Client: The target is the HTH-type transcriptional repressor KstR2 from Burkholderiales.

Target sequence: MARTKSENFEDIRATILDVAASLFAKNGFRNTNIIDIGAACNASKSRMYHYFPSKEAMLAEMLSEHVGALVAIASDLVSAPLDPRARLRNFFLAHLKYYYEQRDRHTVLIEDVYHLPDDVRAQVKANEQKLVGFLCALLREINAQKFKDRQAATTHAMLMYGMLNWTYTWYQPTGRLSLETLADQATDMCLHGIV

Starting minibinder: SDRGFTAEDFLKEIIKMLRKNGSKEAKELIKILEDAIKSGDYDEFMDSLLEAARNNPDSFFYFAVFNGFQMFQRWGDDDDFFFFS

Here is the predicted structure of the unmutated complex.
């Protein structure tokens, strides 16, 4: 079909990024070279360079897509036609689900973000600031009087993301707690105090 | 970032949140926060949080404050700050 070549190229690129994310998460960005990624993809070094000029380019696209997807998800959730408390819970749940679904990319973001080129690091940081902004806006809907104070809004946002960042270190889907229960607990913690 | 928003201000905001809770854990954490504000020793504060977290393994509360404060300090002071590192 007319678009098969372009679609096949992007499918191969996506596969390479998934393999790269797995190897970076397992071995570290520094300890993984393009030949290692190529071997896991059954591809020569020359063929790998057809898709990506460097492993740094793989890292840049991988992490930009990861945080960009979170921004897109969060944007939809904060404007959903639900009461603000339900949107807060869904905001939290969506992050937890996405971190679990993309745990290799999330691990690489946590451990290897400082290997990004300066301009890409700035773009990732700007997207993270959008996430904080969406959350602060949602908090203002819940309590406009309290959260017009930027310090109050920022503090709550940092505590919520602190909790989210912590779960990747210990969460197992076969354990005692579902992501739904974690999202409920985080919502209660934020709205009724931290317990 | 809001460069006028201090670590002390951040801890005071957490105390405001915790007063609504009323639990024993919230009251214990308020004491840790108040001691940190009085001393200004945030390394000791972080150590106290970590110890409290180990003594309360069913609560994400102390770890949320630990990581949230770490992110806050980095967000305010480091041009390369990221939520996740």
């Amino acid at each position: 079909m007319a678009r098969t070549k372009s679609e096949n190229f992007e499918d191969i690129r996506a596969t390479i990024l998934d393999v790269a994310a797995s190897l970076f998460a397992k071995n570290g960005f520094r300890n993984t070279n393009i030949i290692d990624i190529g071997a896991a993809c059954n591809a020569s070094k020359s063929r790998m360079y057809h898709y990506f000029p460097s492993k740094e380019a793989m890292l840049a696209e991988m992490l930009s897509e990861h945080v960009g997807a979170l921004v897109a998800i969060a944007s939809d959730l904060v404007s959903a036609p639900l009461d603000p408390r339900a949107r807060l819970r869904n905001f939290f749940l969506a992050h937890l689900k996405y971190y679990y679904e993309q745990r290799d990319r999330h691990t690489v973001l946590i451990e290897d973000v400082y290997h990004l080129p300066d301009d890409v690091r700035a773009q990732v940081k700007a997207n993270e600031q959008k996430l904080v902004g969406f959350l602060c806006a949602l908090l203002r809907e819940i309590n406009a009087q309290k959260f017009k104070d930027r310090q109050a809004a920022t503090t709550h946002a940092m505590l919520m993301y602190g909790m989210l960042n912590w779960t990747y270190t210990w969460y197992q889907p076969t354990g005692r707690l579902s992501l739904e229960t974690l999202a409920d607990q985080a919502t209660d913690m934020c709205l009724h105090g931290i317990v | 970032s809001d460069r006028g928003f201090t670590a002390e201000d951040f801890l005071k905001e957490i105390i405001k949140m915790l007063r609504k809770n009323g639990s024993k854990e919230a009251k214990e954490l308020i004491k840790i926060l108040e001691d940190a504000i009085k001393s200004g020793d945030y390394d000791e504060f972080m150590d106290s949080l970590l110890e409290a977290a180990r003594n309360n393994p069913d609560s994400f509360f102390y770890f949320a404050v630990f990581n949230g404060f770490q992110m806050f300090q980095r967000w305010g002071d480091d041009d390369d700050f990221f939520f996740f590192s």

Consultant: Every structure and binding outcome here is a computational prediction, not a measurement.

Client: How does the binder mutant F5S/F82Y/F84L fare? F5 touches target Q151 and T154, F82 a patch around Y114, and F84 one around I110.

Consultant: Predicted affinity decreases. The binder repositions, and none of the new residues keeps a stable contact. Lost hydrophobic burial may explain it, though no single replacement can be blamed.

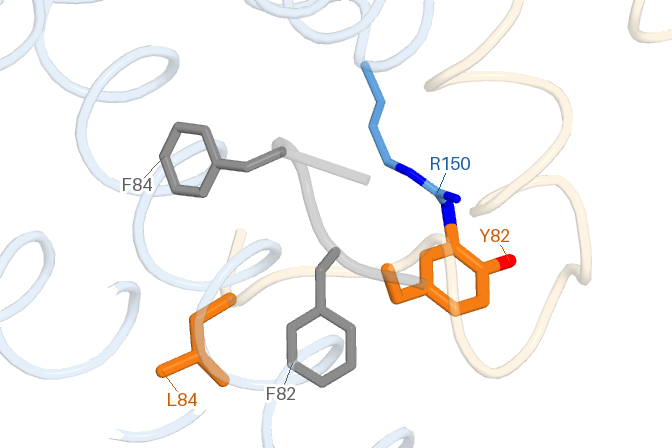
F82Y/F84L near target R150, with the old binder overlaid on the new pose, old side chains gray, new ones orange and target residues blue. Each close-up shows one of several predicted models, with close polar atoms joined by dashes; the text counts only contacts that most of the models share.

Client: And W75E? This helix 4 tryptophan rests against target T154 and M158.

Consultant: It is a poorer predicted binder than the start. Glutamate only grazes M158, and probably cannot cover that greasy surface as a broad ring does.

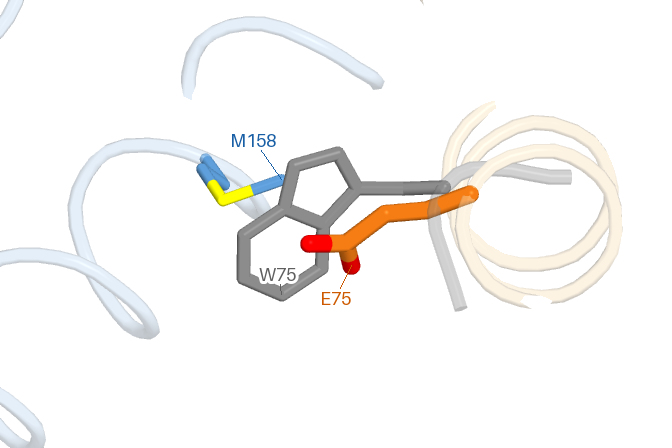
W75E beside target M158, with the old binder overlaid.

Client: What about F5S/N67I/S85W? Besides F5's contacts, N67 meets target G162 and W166, and S85 hydrogen-bonds to target Y114.

Consultant: Predicted binding is much weaker. No reliable arrangement of the complex emerges, so contacts cannot explain why.

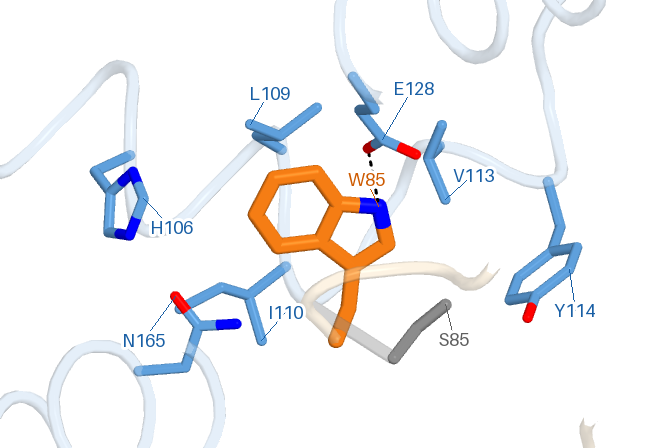
S85W with target I110, Y114 and neighbors.

Client: D9P? This helix 1 aspartate only brushes target Q151.

Consultant: It is predicted to impair binding. Proline makes no lasting contact, and binder F5 and F10 lose target Q151 and M158, respectively. Lacking a backbone NH, proline may distort the helix.

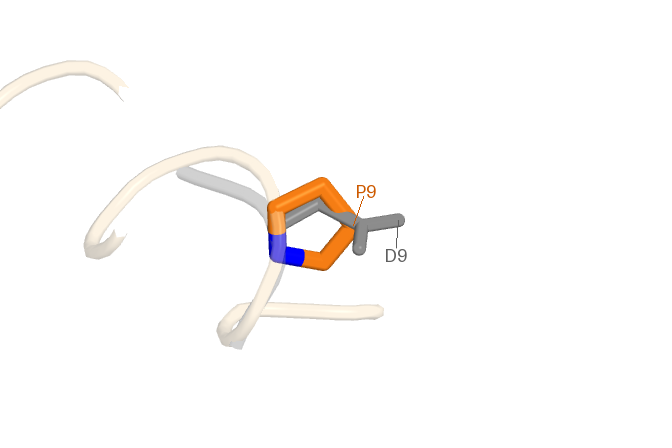
D9P with the old binder overlaid and no target residue near enough to show.

Client: K20E? The loop lysine lies near target K146, another positive charge.

Consultant: Predicted affinity increases, and this becomes the running best. E20 has no consistent partner, so relief of repulsion is likelier than a new bond. Binder F61 and V65 also gain contact with target L159.

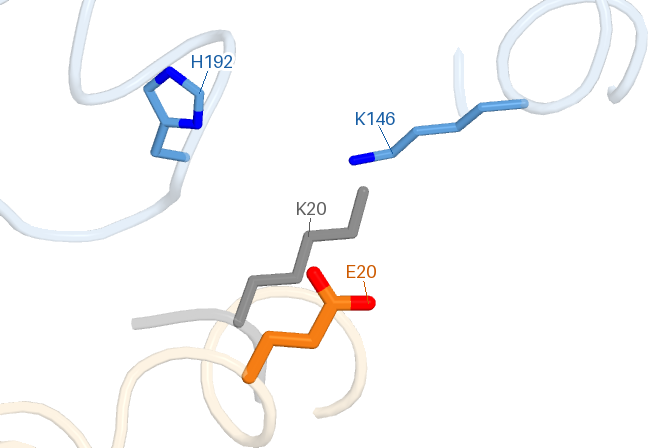
K20E with target K146 and H192.

Client: On that background, G4L/F10N/R74L? G4's backbone hydrogen-bonds to target Q151, F10 lies against T155 and M158, and R74 hydrogen-bonds to Y114.

Consultant: This is a far poorer predicted binder, with no dependable binding mode. Polar asparagine could suit F10's hydrophobic site badly, but the other replacements may contribute.

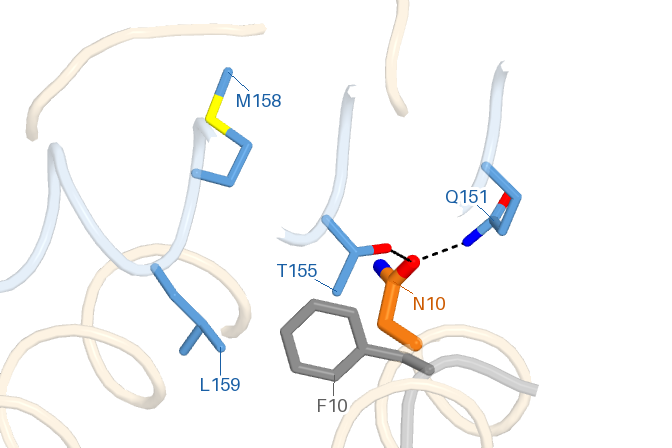
F10N among target Q151, T155, M158 and L159.

Client: F10M/N67I/F83V? F10 covers target T155 and M158, N67 hydrogen-bonds to G162's backbone, and F83 contacts E128, V132, M158 and Y161.

Consultant: Predicted affinity decreases sharply. M10 trades target M158 for L159, I67 cannot form the hydrogen bond, and V83 no longer reaches V132 or M158. Any of these losses could matter.

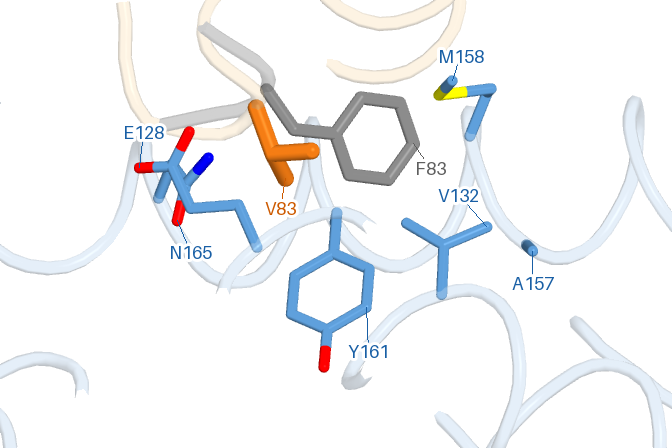
F83V with target E128, V132, M158, Y161 and neighbors.

Client: F5W/F81Y/F82Y? F5 sits on target Q151 and T154, F81 skims K125 and E128, and F82 meets V113, R121 and E128.

Consultant: The mutant is predicted to destabilize the complex. W5 adds a hydrogen bond to target Q151, but Y81 makes no lasting contact, Y82 leaves R121 and E128, and binder D80 loses its salt bridge to R121. The tail's losses may outweigh the gains.

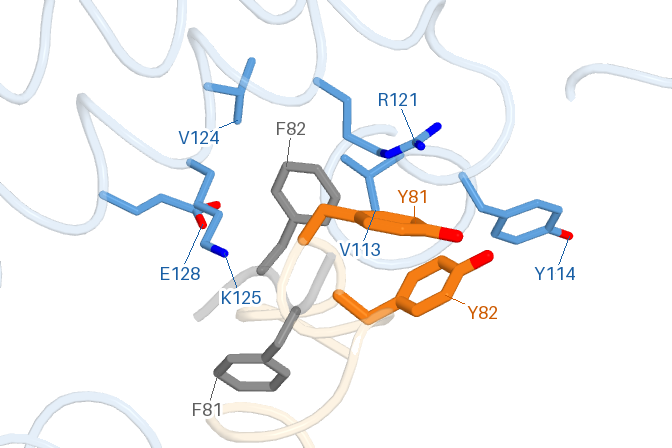
F81Y/F82Y with target V113, Y114, R121, E128 and neighbors.

Client: G68D? This helix 4 glycine lightly touches target M158 and G162.

Consultant: Predicted binding is far weaker, and the model cannot place the binder with confidence. Aspartate probably forces bulk and charge into a tight, nonpolar spot.

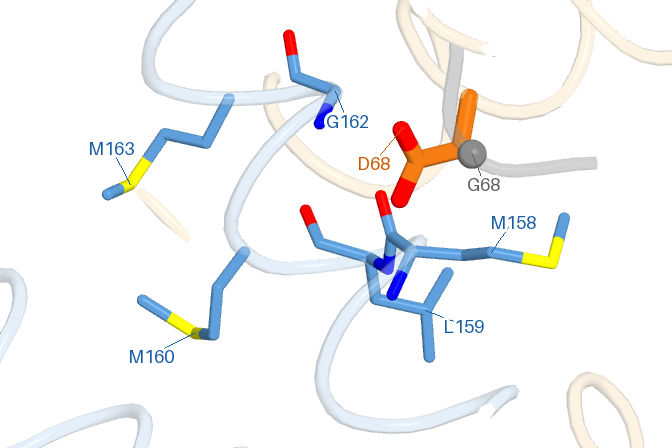
G68D with target M158, L159, G162 and neighbors.

Client: L29Q, in helix 2? The leucine just reaches target I194.

Consultant: Predicted affinity is essentially unchanged, so the running best stands. Glutamine brushes target V195 instead, suggesting a peripheral position.

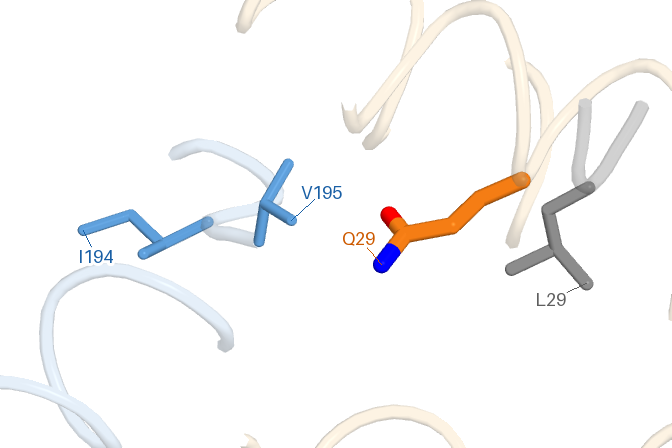
L29Q near target I194 and V195.

Client: F63G/R74F/F84W? F63 grazes target G162, R74 hydrogen-bonds to Y114, and F84 nestles among residues including L109, L131 and Y161.

Consultant: Predicted affinity increases greatly, and all three replacements join K20E in the running best. The binder settles differently. F74 occupies the target patch of V113, Y114, R121, V124, K125 and E128, which binder F82 held at the start. W84 moves to target Q129 and V132, while G63 stays marginal. A ring presented from a helix may fill that patch more firmly than one from a loop, but its contribution is not isolated.

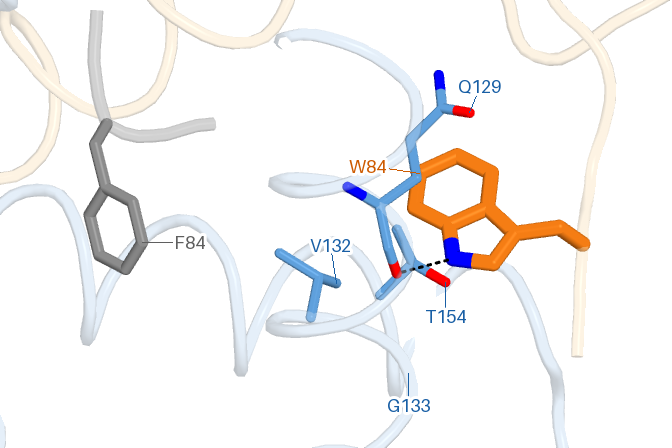
F84W with target Q129, V132, G133 and T154, the old binder overlaid.

Client: From there, F5N/W75H/W84Y? F5 still touches target Q151 and T154. W75 now hydrogen-bonds to E128 and covers Q129, V132 and M158, while W84 also meets Q129 and V132.

Consultant: These are predicted to impair binding. N5 loses its contacts, H75 keeps the hydrogen bond but leaves target V132, and Y84 merely skims R150. The smaller side chains probably bury less surface.

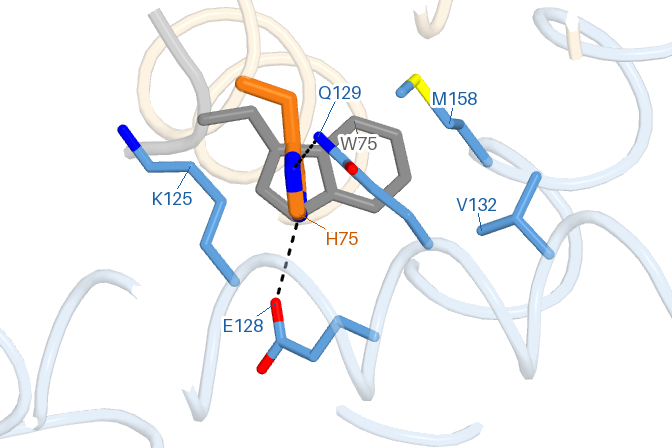
W75H with target K125, E128, Q129, V132 and M158.

Client: E13Q? The glutamate lies against target Q151, A152 and T155, near the similarly negative D149.

Consultant: Predicted binding stays about level, and the replacement is not kept. Glutamine preserves those contacts without the charge, so any repulsion seems to cost little.

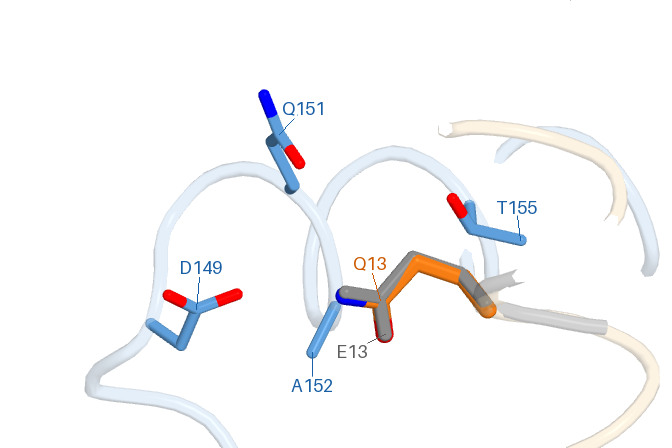
E13Q with target D149, Q151, A152 and T155.

Client: A53I/G68T/F74Q? A53 touches target W166, G68 sits near M158 and G162, and F74 fills the Y114 patch.

Consultant: Predicted affinity decreases. I53 keeps target W166 and T68 hydrogen-bonds to M158's backbone, but Q74 retains only Y114 and K125. Losing the ring is a plausible cause, as is crowding at position 68.

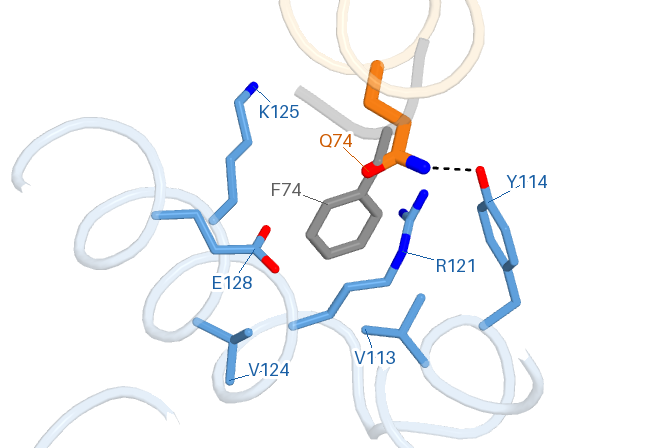
F74Q with target V113, Y114, R121, V124, K125 and E128.

Client: E13Q/F61A/S85Q? E13 again neighbors target D149, F61 rests on I194 and V195, and S85 brushes R150.

Consultant: The mutant is predicted to stabilize the complex and becomes the running best. Q13 keeps its contacts, A61 retains only target I194, Q85 grazes G133 and R150, and binder E25 reaches V195. E13Q alone makes little difference, so the other replacements or the combination probably matter, though the contacts offer no clear explanation.

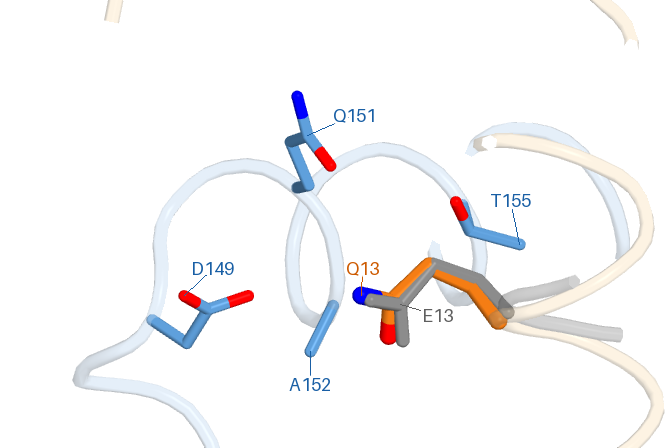
E13Q beside target D149, Q151, A152 and T155.

Client: Which design is best overall?

Consultant: That last one, E13Q/K20E/F61A/F63G/R74F/F84W/S85Q, a far better predicted binder than the start, with a confidently modelled interface.

Final sequence: SDRGFTAEDFLKQIIKMLRENGSKEAKELIKILEDAIKSGDYDEFMDSLLEAARNNPDSFAYGAVFNGFQMFQFWGDDDDFFFWQ

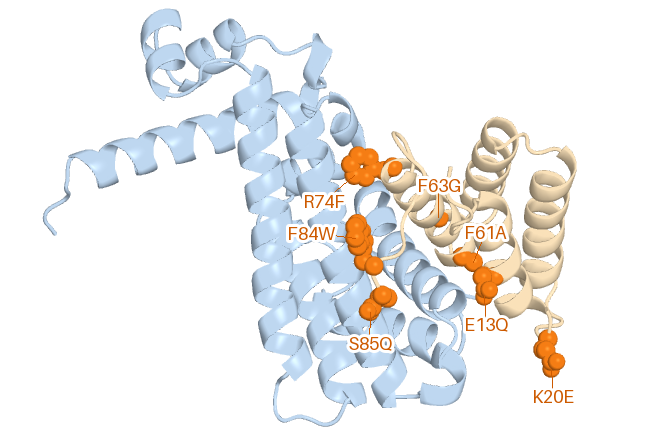
The final complex, with the target pale blue, the binder pale orange and side chains differing from the start as orange spheres.

Client: What does this target want from a binder?

Consultant: The predictions favor broad hydrophobic coverage of the target's helix from T154 to W166. Binder F5, F10, I14 and M17 cover one end, while F60, F66, M71 and F72 contribute from helix 4, alongside polar N67. Large aromatics appear to suit positions 74 and 75: phenylalanine in the target's V113/Y114 patch, and tryptophan spanning E128, V132 and M158. At the edge, acidic binder residues D77 and D78 complement target K125, with D77 also reaching R121, and position 20 prefers glutamate to lysine near target K146.

The predictions favor keeping glycine at binder position 68, and avoiding negative charge at 68 or 75 and proline at 9. Replacing F5, F10 or N67 looks risky, although the evidence comes only from combined replacements. Positions 13 and 29 tolerate glutamine, and the best design manages without rings at 61 and 63.